Shaping a nanobody against a Reichenbachiella viral A-type inclusion protein

The starting design is a nanobody whose three CDR loops rest against helices of a viral A-type inclusion protein from Reichenbachiella, possibly a single domain of it.

Target: MKMKNVAIVLIVLSACNTPKPEAVSVEFNDLKAEVITIHDEAMAEMGTIMRLKKELAAELDSTAIDSTAVVAIEDLEAAHEGMMVWMRGFSDAFTGEELLNGLPEQFDTEEAKAEAEQKLDALKAQEASVKKMNEMIKNSISQAKATLQGK

Starting nanobody: QVQLQESGGGLEQAGDSLRLSCAASGLTSSILAAGWFRQAPGKEREFVAYISFVSSFTYYTNSVKGRFTISRDNAKNTVYLQMNSLKPEDTAVYYCARSLEMFAADNPEEYDYWGQGTQVTVSS

Here is the predicted structure of the unmutated complex.
């Protein structure tokens, strides 16, 4: 959808005999942008997670442990760790070139095209996992805020 | 293989602005992210700001959010930290860092190259 204007360029060049980009590459590059956007939005919440954790810890009464506050802290910690784990797995799955520039529009060999299809499959799995991770972050924040508001 | 040099540090008054620069040289084509860290006297080094070279996403520690801006100039291979509304608490040695990992974020262990640091001093 928010392509690097490849679709617009293709429409403009429809009167020329220009080879179309490989479908696997178009799909990969579009999905990569979407996955990274979801991650970046979730990453923007890490400061909120750390602040809420500190606020919850400060409200604990050492003589009457509030189990709801303890669970909220644990869920915030799990969300933070889940983000860290996800980022390592994502970075390990793709090369720097694939991350910076995506997949090439054309492939020199059938082997390169087959590898691109495997990379697209890996990215689809990352889409599913980033959405699950983002939901876990949102839920941990919501629970922490509710707990702080006097529950 | 990659060498980083900070510049632009100095003595400022509270409320003033300052821009730090971090020029990179060497084999920089694999760099995916940059960050700024700082260390105040007697304190642990702490994260300040991050920028992704993949998405241009930026991320800040809470105490500087809204006052500091990280940016890059790819043509000059330089990353900046614009520091507005300076406070005495901002006094520290500032270090730039670059990462071969996209998502280095606030984790110093994920940064592969570090500058030597530049002193920023903010007086009241």

Numbering is sequential along each chain, without an antibody scheme. The nanobody's CDR1 (Leu32) meets the target's Gly96 and Leu100, its CDR2 (Val54, Ser55, Phe57, Tyr59) reaches from Leu99 and Leu100 to Asp40 and Met43, and its CDR3 (Met102, Phe103, Ala105) covers a largely hydrophobic patch including Ile36, Trp86 and Phe90. However plausible they look, all structures and binding effects here are computed, not measured. Each round mutates the best design so far and is compared with it.

The binder's Ser55 hydrogen-bonds to the target's Asp40, Met102 touches Ile36 and Leu99, and Phe103 contacts His39, Trp86, Met87 and Phe90. Is S55Y/M102W/F103K expected to enhance or reduce affinity? To reduce it greatly. No reliable placement emerges. Lysine probably suits the hydrophobic patch poorly, though all three mutations could contribute.

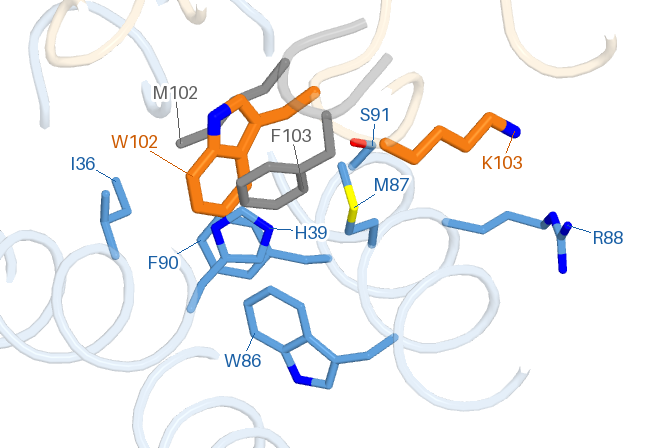
M102W and F103K near the target's Ile36, Trp86 and Phe90, with old side chains gray, new ones orange and target residues blue. These views use one predicted model apiece and draw its polar contacts as dashes; some don't hold up in repeat predictions, and the text doesn't count them.

The binder's Leu32 lies against the target's Gly96 and Leu100. After L32F, does predicted binding go down? Yes, it does. The ring also reaches the target's Leu99, but the binder's Val54 loses that contact, suggesting that extra bulk displaces a neighbour.

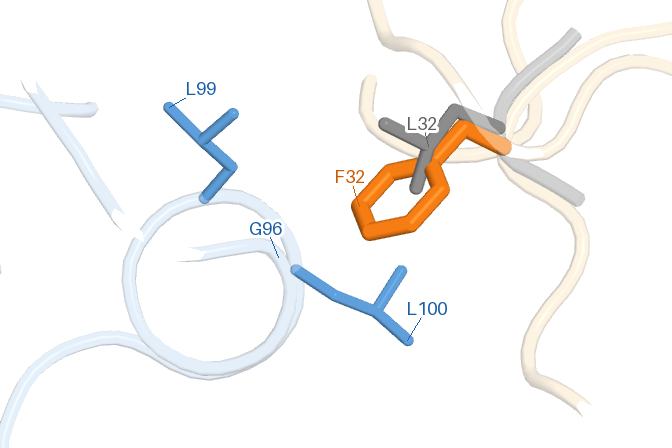
L32F beside the target's Gly96, Leu99 and Leu100.

Besides Leu32, the binder has Phe57 over the target's Asp40, Met43 and Ala44, and Glu101 grazing Ser91. How does L32H/F57E/E101T affect the modelled bound state? It is strongly destabilised. The binder's position becomes uncertain; one possible cause is a negative charge placed near the target's Asp40.

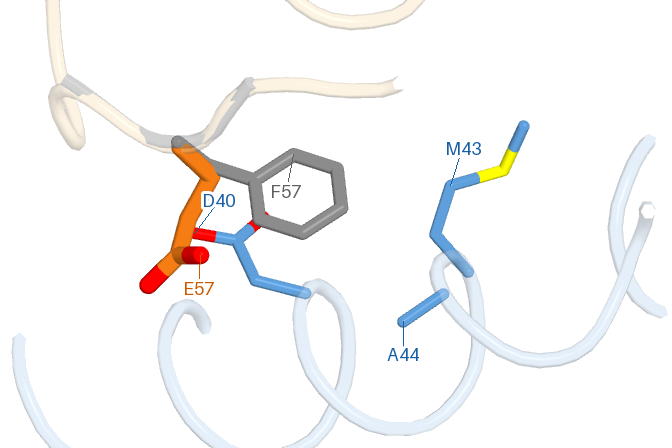
F57E overlaid on the earlier pose, with the target's Asp40, Met43 and Ala44.

The binder's Ser29 and Glu101 only brush the target's Leu100 and Ser91, respectively. Is predicted binding diminished in S29R/E101W? No, it is enhanced, and both mutations carry forward. Trp101 rests against the target's Ser91 and hydrogen-bonds to it, while Arg29 makes no lasting contact. The added contact may help, but neither mutation is tested alone.

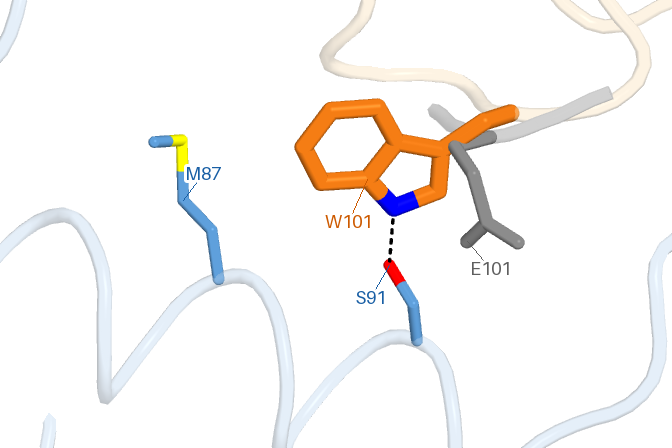
E101W beside the target's Met87 and Ser91.

In CDR2, Ser55 bonds to the target's Asp40, and Phe57 covers Asp40 and Met43. Would S55V/F57L be a stronger or weaker candidate? Much weaker, the prediction suggests. Val55 meets the target's Ile36 and His39, and Leu57 keeps only Met43. The binder's Ser56 takes over bonding to Asp40, apparently without compensating, and several CDR3 contacts disappear.

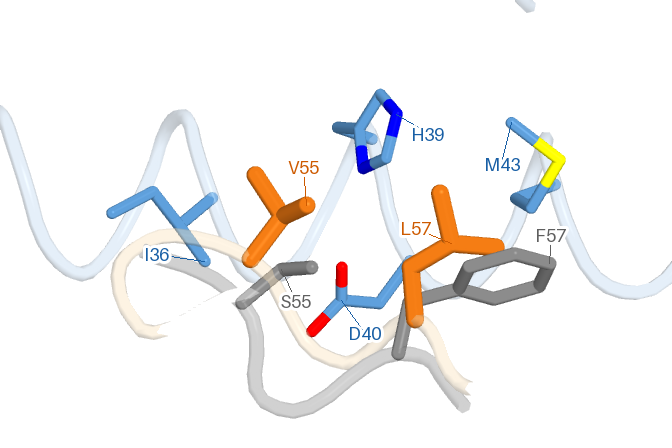
F57L and S55V near the target's Ile36, His39, Asp40 and Met43, with the old binder overlaid on the new pose.

Ala105 in CDR3 scarcely reaches the target's Met43. Does A105I weaken or strengthen the modelled association? It strengthens it, and the mutation is kept. Isoleucine settles against Met43, plausibly filling hydrophobic space that alanine leaves empty. The binder's Trp101 also gains the target's Met87 and Arg88, and its Glu110 forms a salt bridge with Arg88.

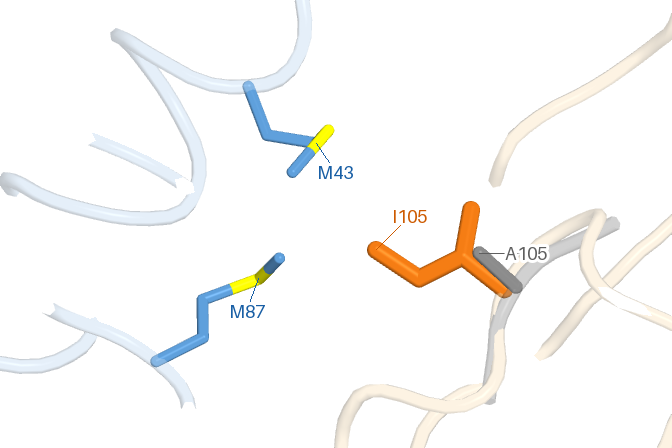
A105I beside the target's Met43 and Met87.

The binder's Phe57 and Ile105 share the target's Met43, with Phe57 also on Asp40. Is F57W/I105T expected to raise or lower affinity? To lower it sharply. Trp57 keeps the same partners, but Thr105 loses its hold and the salt bridge goes. A smaller, more polar residue at 105 is a likely cause, though the tryptophan may contribute.

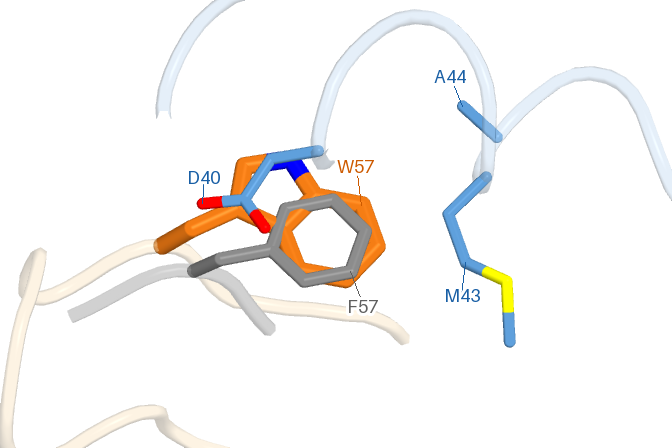
F57W beside the target's Asp40, Met43 and Ala44.

The binder's Phe57 still spans the target's Asp40 and Met43. After F57P, does computed binding fall? Yes, it falls. Proline keeps only Asp40, and the binder's Ile105 also leaves Met43, despite new CDR1 contacts elsewhere. Covering this methionine seems to matter.

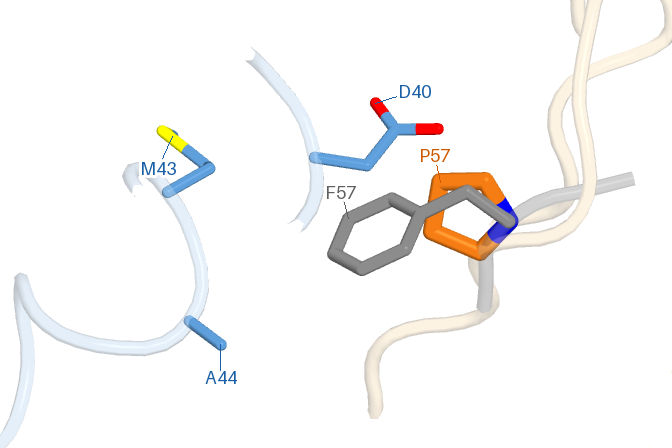
F57P beside the target's Asp40, Met43 and Ala44.

The binder's Ser56 and Pro108 have no stable partners, while Trp101 touches the target's Met87 and Arg88 and bonds to Ser91. What does S56G/W101E/P108A do to the modelled bound state? It stabilises it, and all three mutations carry forward. The restored Glu101 just grazes the target, Gly56 and Ala108 stay clear of it, and the salt bridge is lost, although Ile105 gains the target's Met87. These contacts do not readily explain the gain, but Trp101 appears dispensable.

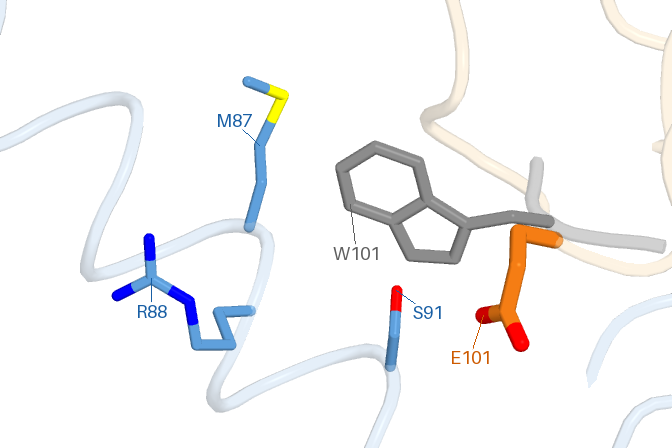
W101E beside the target's Met87, Arg88 and Ser91.

The binder's Leu32 holds the target's Gly96 and Leu100, and Phe103 sits among His39, Trp86, Met87 and Phe90. Is predicted binding diminished in L32A/F103L? Yes, greatly. The binder shifts, Ala32 loses contact, and Leu103 retains only the target's Met87. Shrinking two hydrophobic anchors probably leaves too little to hold the pose.

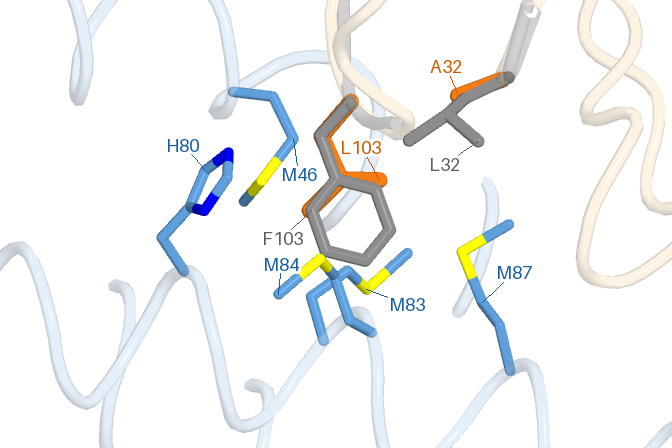
F103L and L32A, with the old binder overlaid on the new pose and the target's Met46, His80, Met83, Met84 and Met87 drawn.

In CDR3, Met102 bridges the target's Ile36 and Leu99, while Ala104 and Ala108 make no consistent contact. Would M102L/A104G/A108E be a stronger or weaker candidate? Far weaker, by prediction. Leu102 keeps Leu99 but misses Ile36, and the other two remain unengaged. Shorter reach or a floppier loop could be responsible.

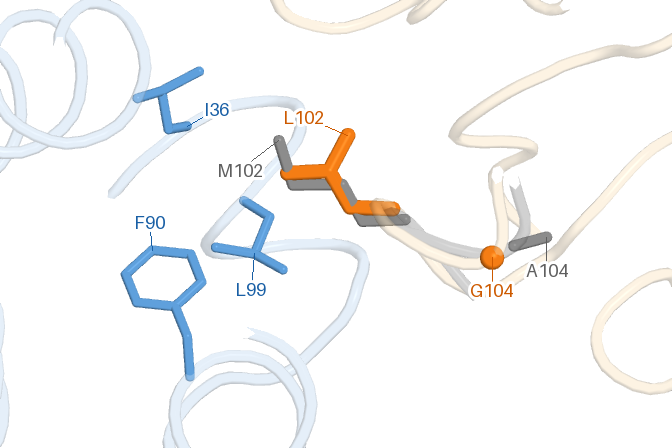
M102L and A104G near the target's Ile36, Phe90 and Leu99.

The binder's Leu32 meets the target's Gly96 and Leu100, and Ile105 meets Met43 and Met87. Does L32Y/I105A weaken or strengthen the predicted association? It weakens it considerably. Tyr32 adds a hydrogen bond to the target's Gly96 backbone, but Val54 again loses the target's Leu99, and Ala105 loses Met43. Both losses fit the earlier single mutations at these positions.

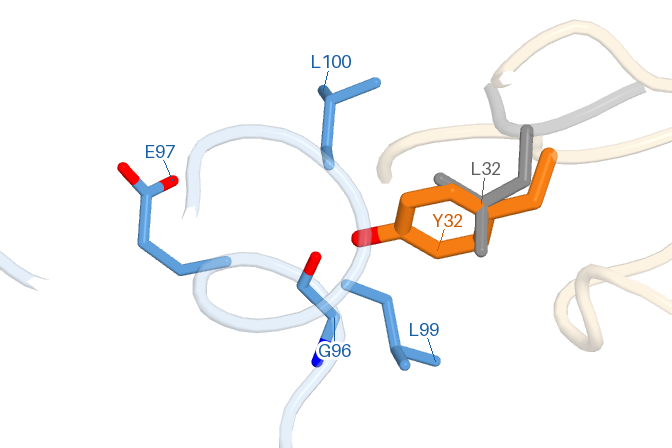
L32Y beside the target's Gly96, Glu97, Leu99 and Leu100.

In CDR2, Phe53 skims the target's Leu100, Ser55 bonds to Asp40, and Tyr59 touches Met43. Is F53W/S55D/Y59L expected to enhance or reduce affinity? To reduce it greatly. Trp53 and Leu59 keep their predecessors' contacts, but Asp55 touches the target's Ile36 and sits close to Asp40, likely trading a hydrogen bond for repulsion.

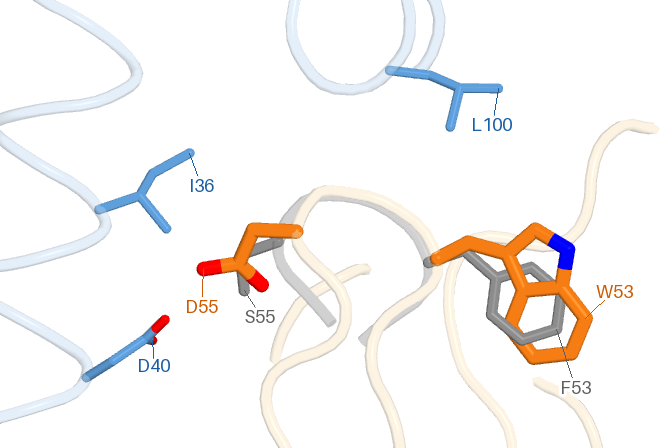
S55D and F53W near the target's Ile36, Asp40 and Leu100.

The binder's Ser55 remains bonded to the target's Asp40. After S55T, does predicted binding go down? Yes, steeply. Despite its hydroxyl, threonine loses the bond and leans on the target's Ile36, while the binder's Tyr59 and Ile105 leave Met43. The extra methyl seems to disturb a tight fit.

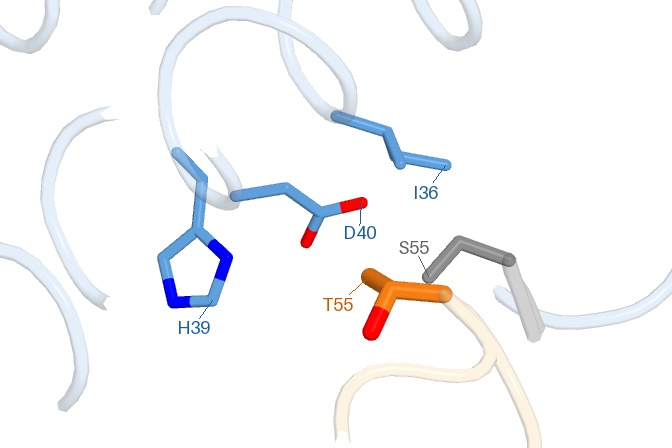
S55T beside the target's Ile36, His39 and Asp40.

The binder's Ser30 lightly touches the target's Glu97 and Leu100, Ile31 grazes Leu100, and Phe103 contacts His39, Trp86, Met87 and Phe90. How does S30T/I31V/F103Y affect the modelled bound state? It is strongly destabilised. Thr30 meets the target's Gly96 and Leu100, Val31 loses touch, and Tyr103 keeps its partners while hydrogen-bonding to His39. The added contacts do not explain the decline; burying a hydroxyl may be costly, as may the binder's Glu101 now nearing the target's Asp92.

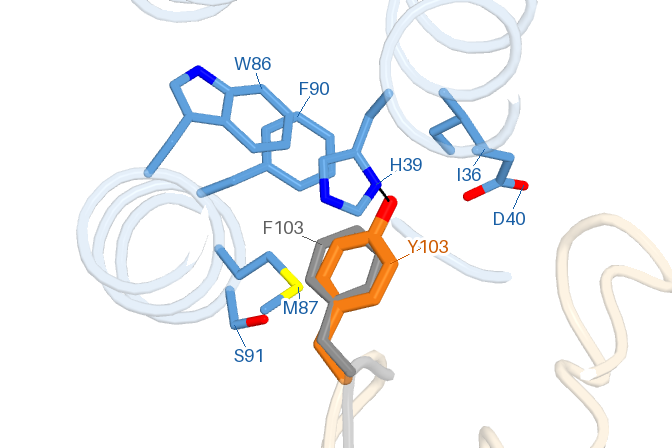
F103Y among the target's Ile36, His39, Asp40, Trp86, Met87, Phe90 and Ser91.

The best design overall comes from round nine. It differs from the start by S29R/S56G/A105I/P108A and is predicted to bind far better, with a confidently modelled interface.

Final nanobody: QVQLQESGGGLEQAGDSLRLSCAASGLTRSILAAGWFRQAPGKEREFVAYISFVSGFTYYTNSVKGRFTISRDNAKNTVYLQMNSLKPEDTAVYYCARSLEMFAIDNAEEYDYWGQGTQVTVSS

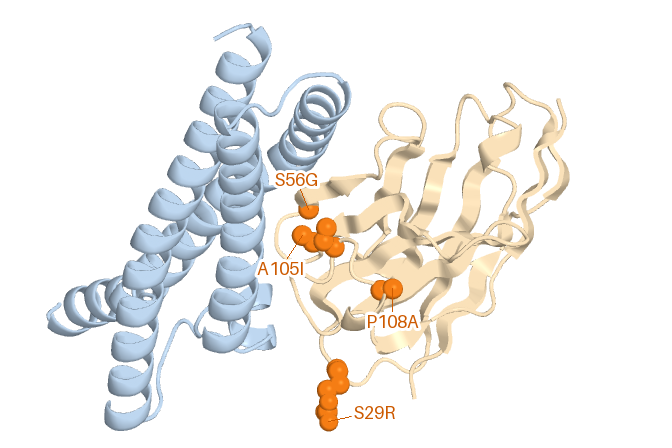
The final complex, with the target pale blue, the binder pale orange and side chains that differ from the start as orange spheres.

The predictions favor close-fitting hydrophobic side chains around one precise hydrogen bond, from the binder's Ser55 to the target's Asp40. Single mutations support that small serine, leucine at 32 against the target's Gly96 and Leu100, and phenylalanine at 57 and isoleucine at 105 over its Met43. Combined mutations suggest, less firmly, keeping the binder's Phe103 in the target's His39, Trp86, Met87 and Phe90 pocket, and Met102 across Ile36 and Leu99. The binder's Val54 and Tyr59 complete the hydrophobic cover. The predictions argue against rings at 32, branching at 55, small residues at 105, polar groups at 103 and negative charge near the target's Asp40.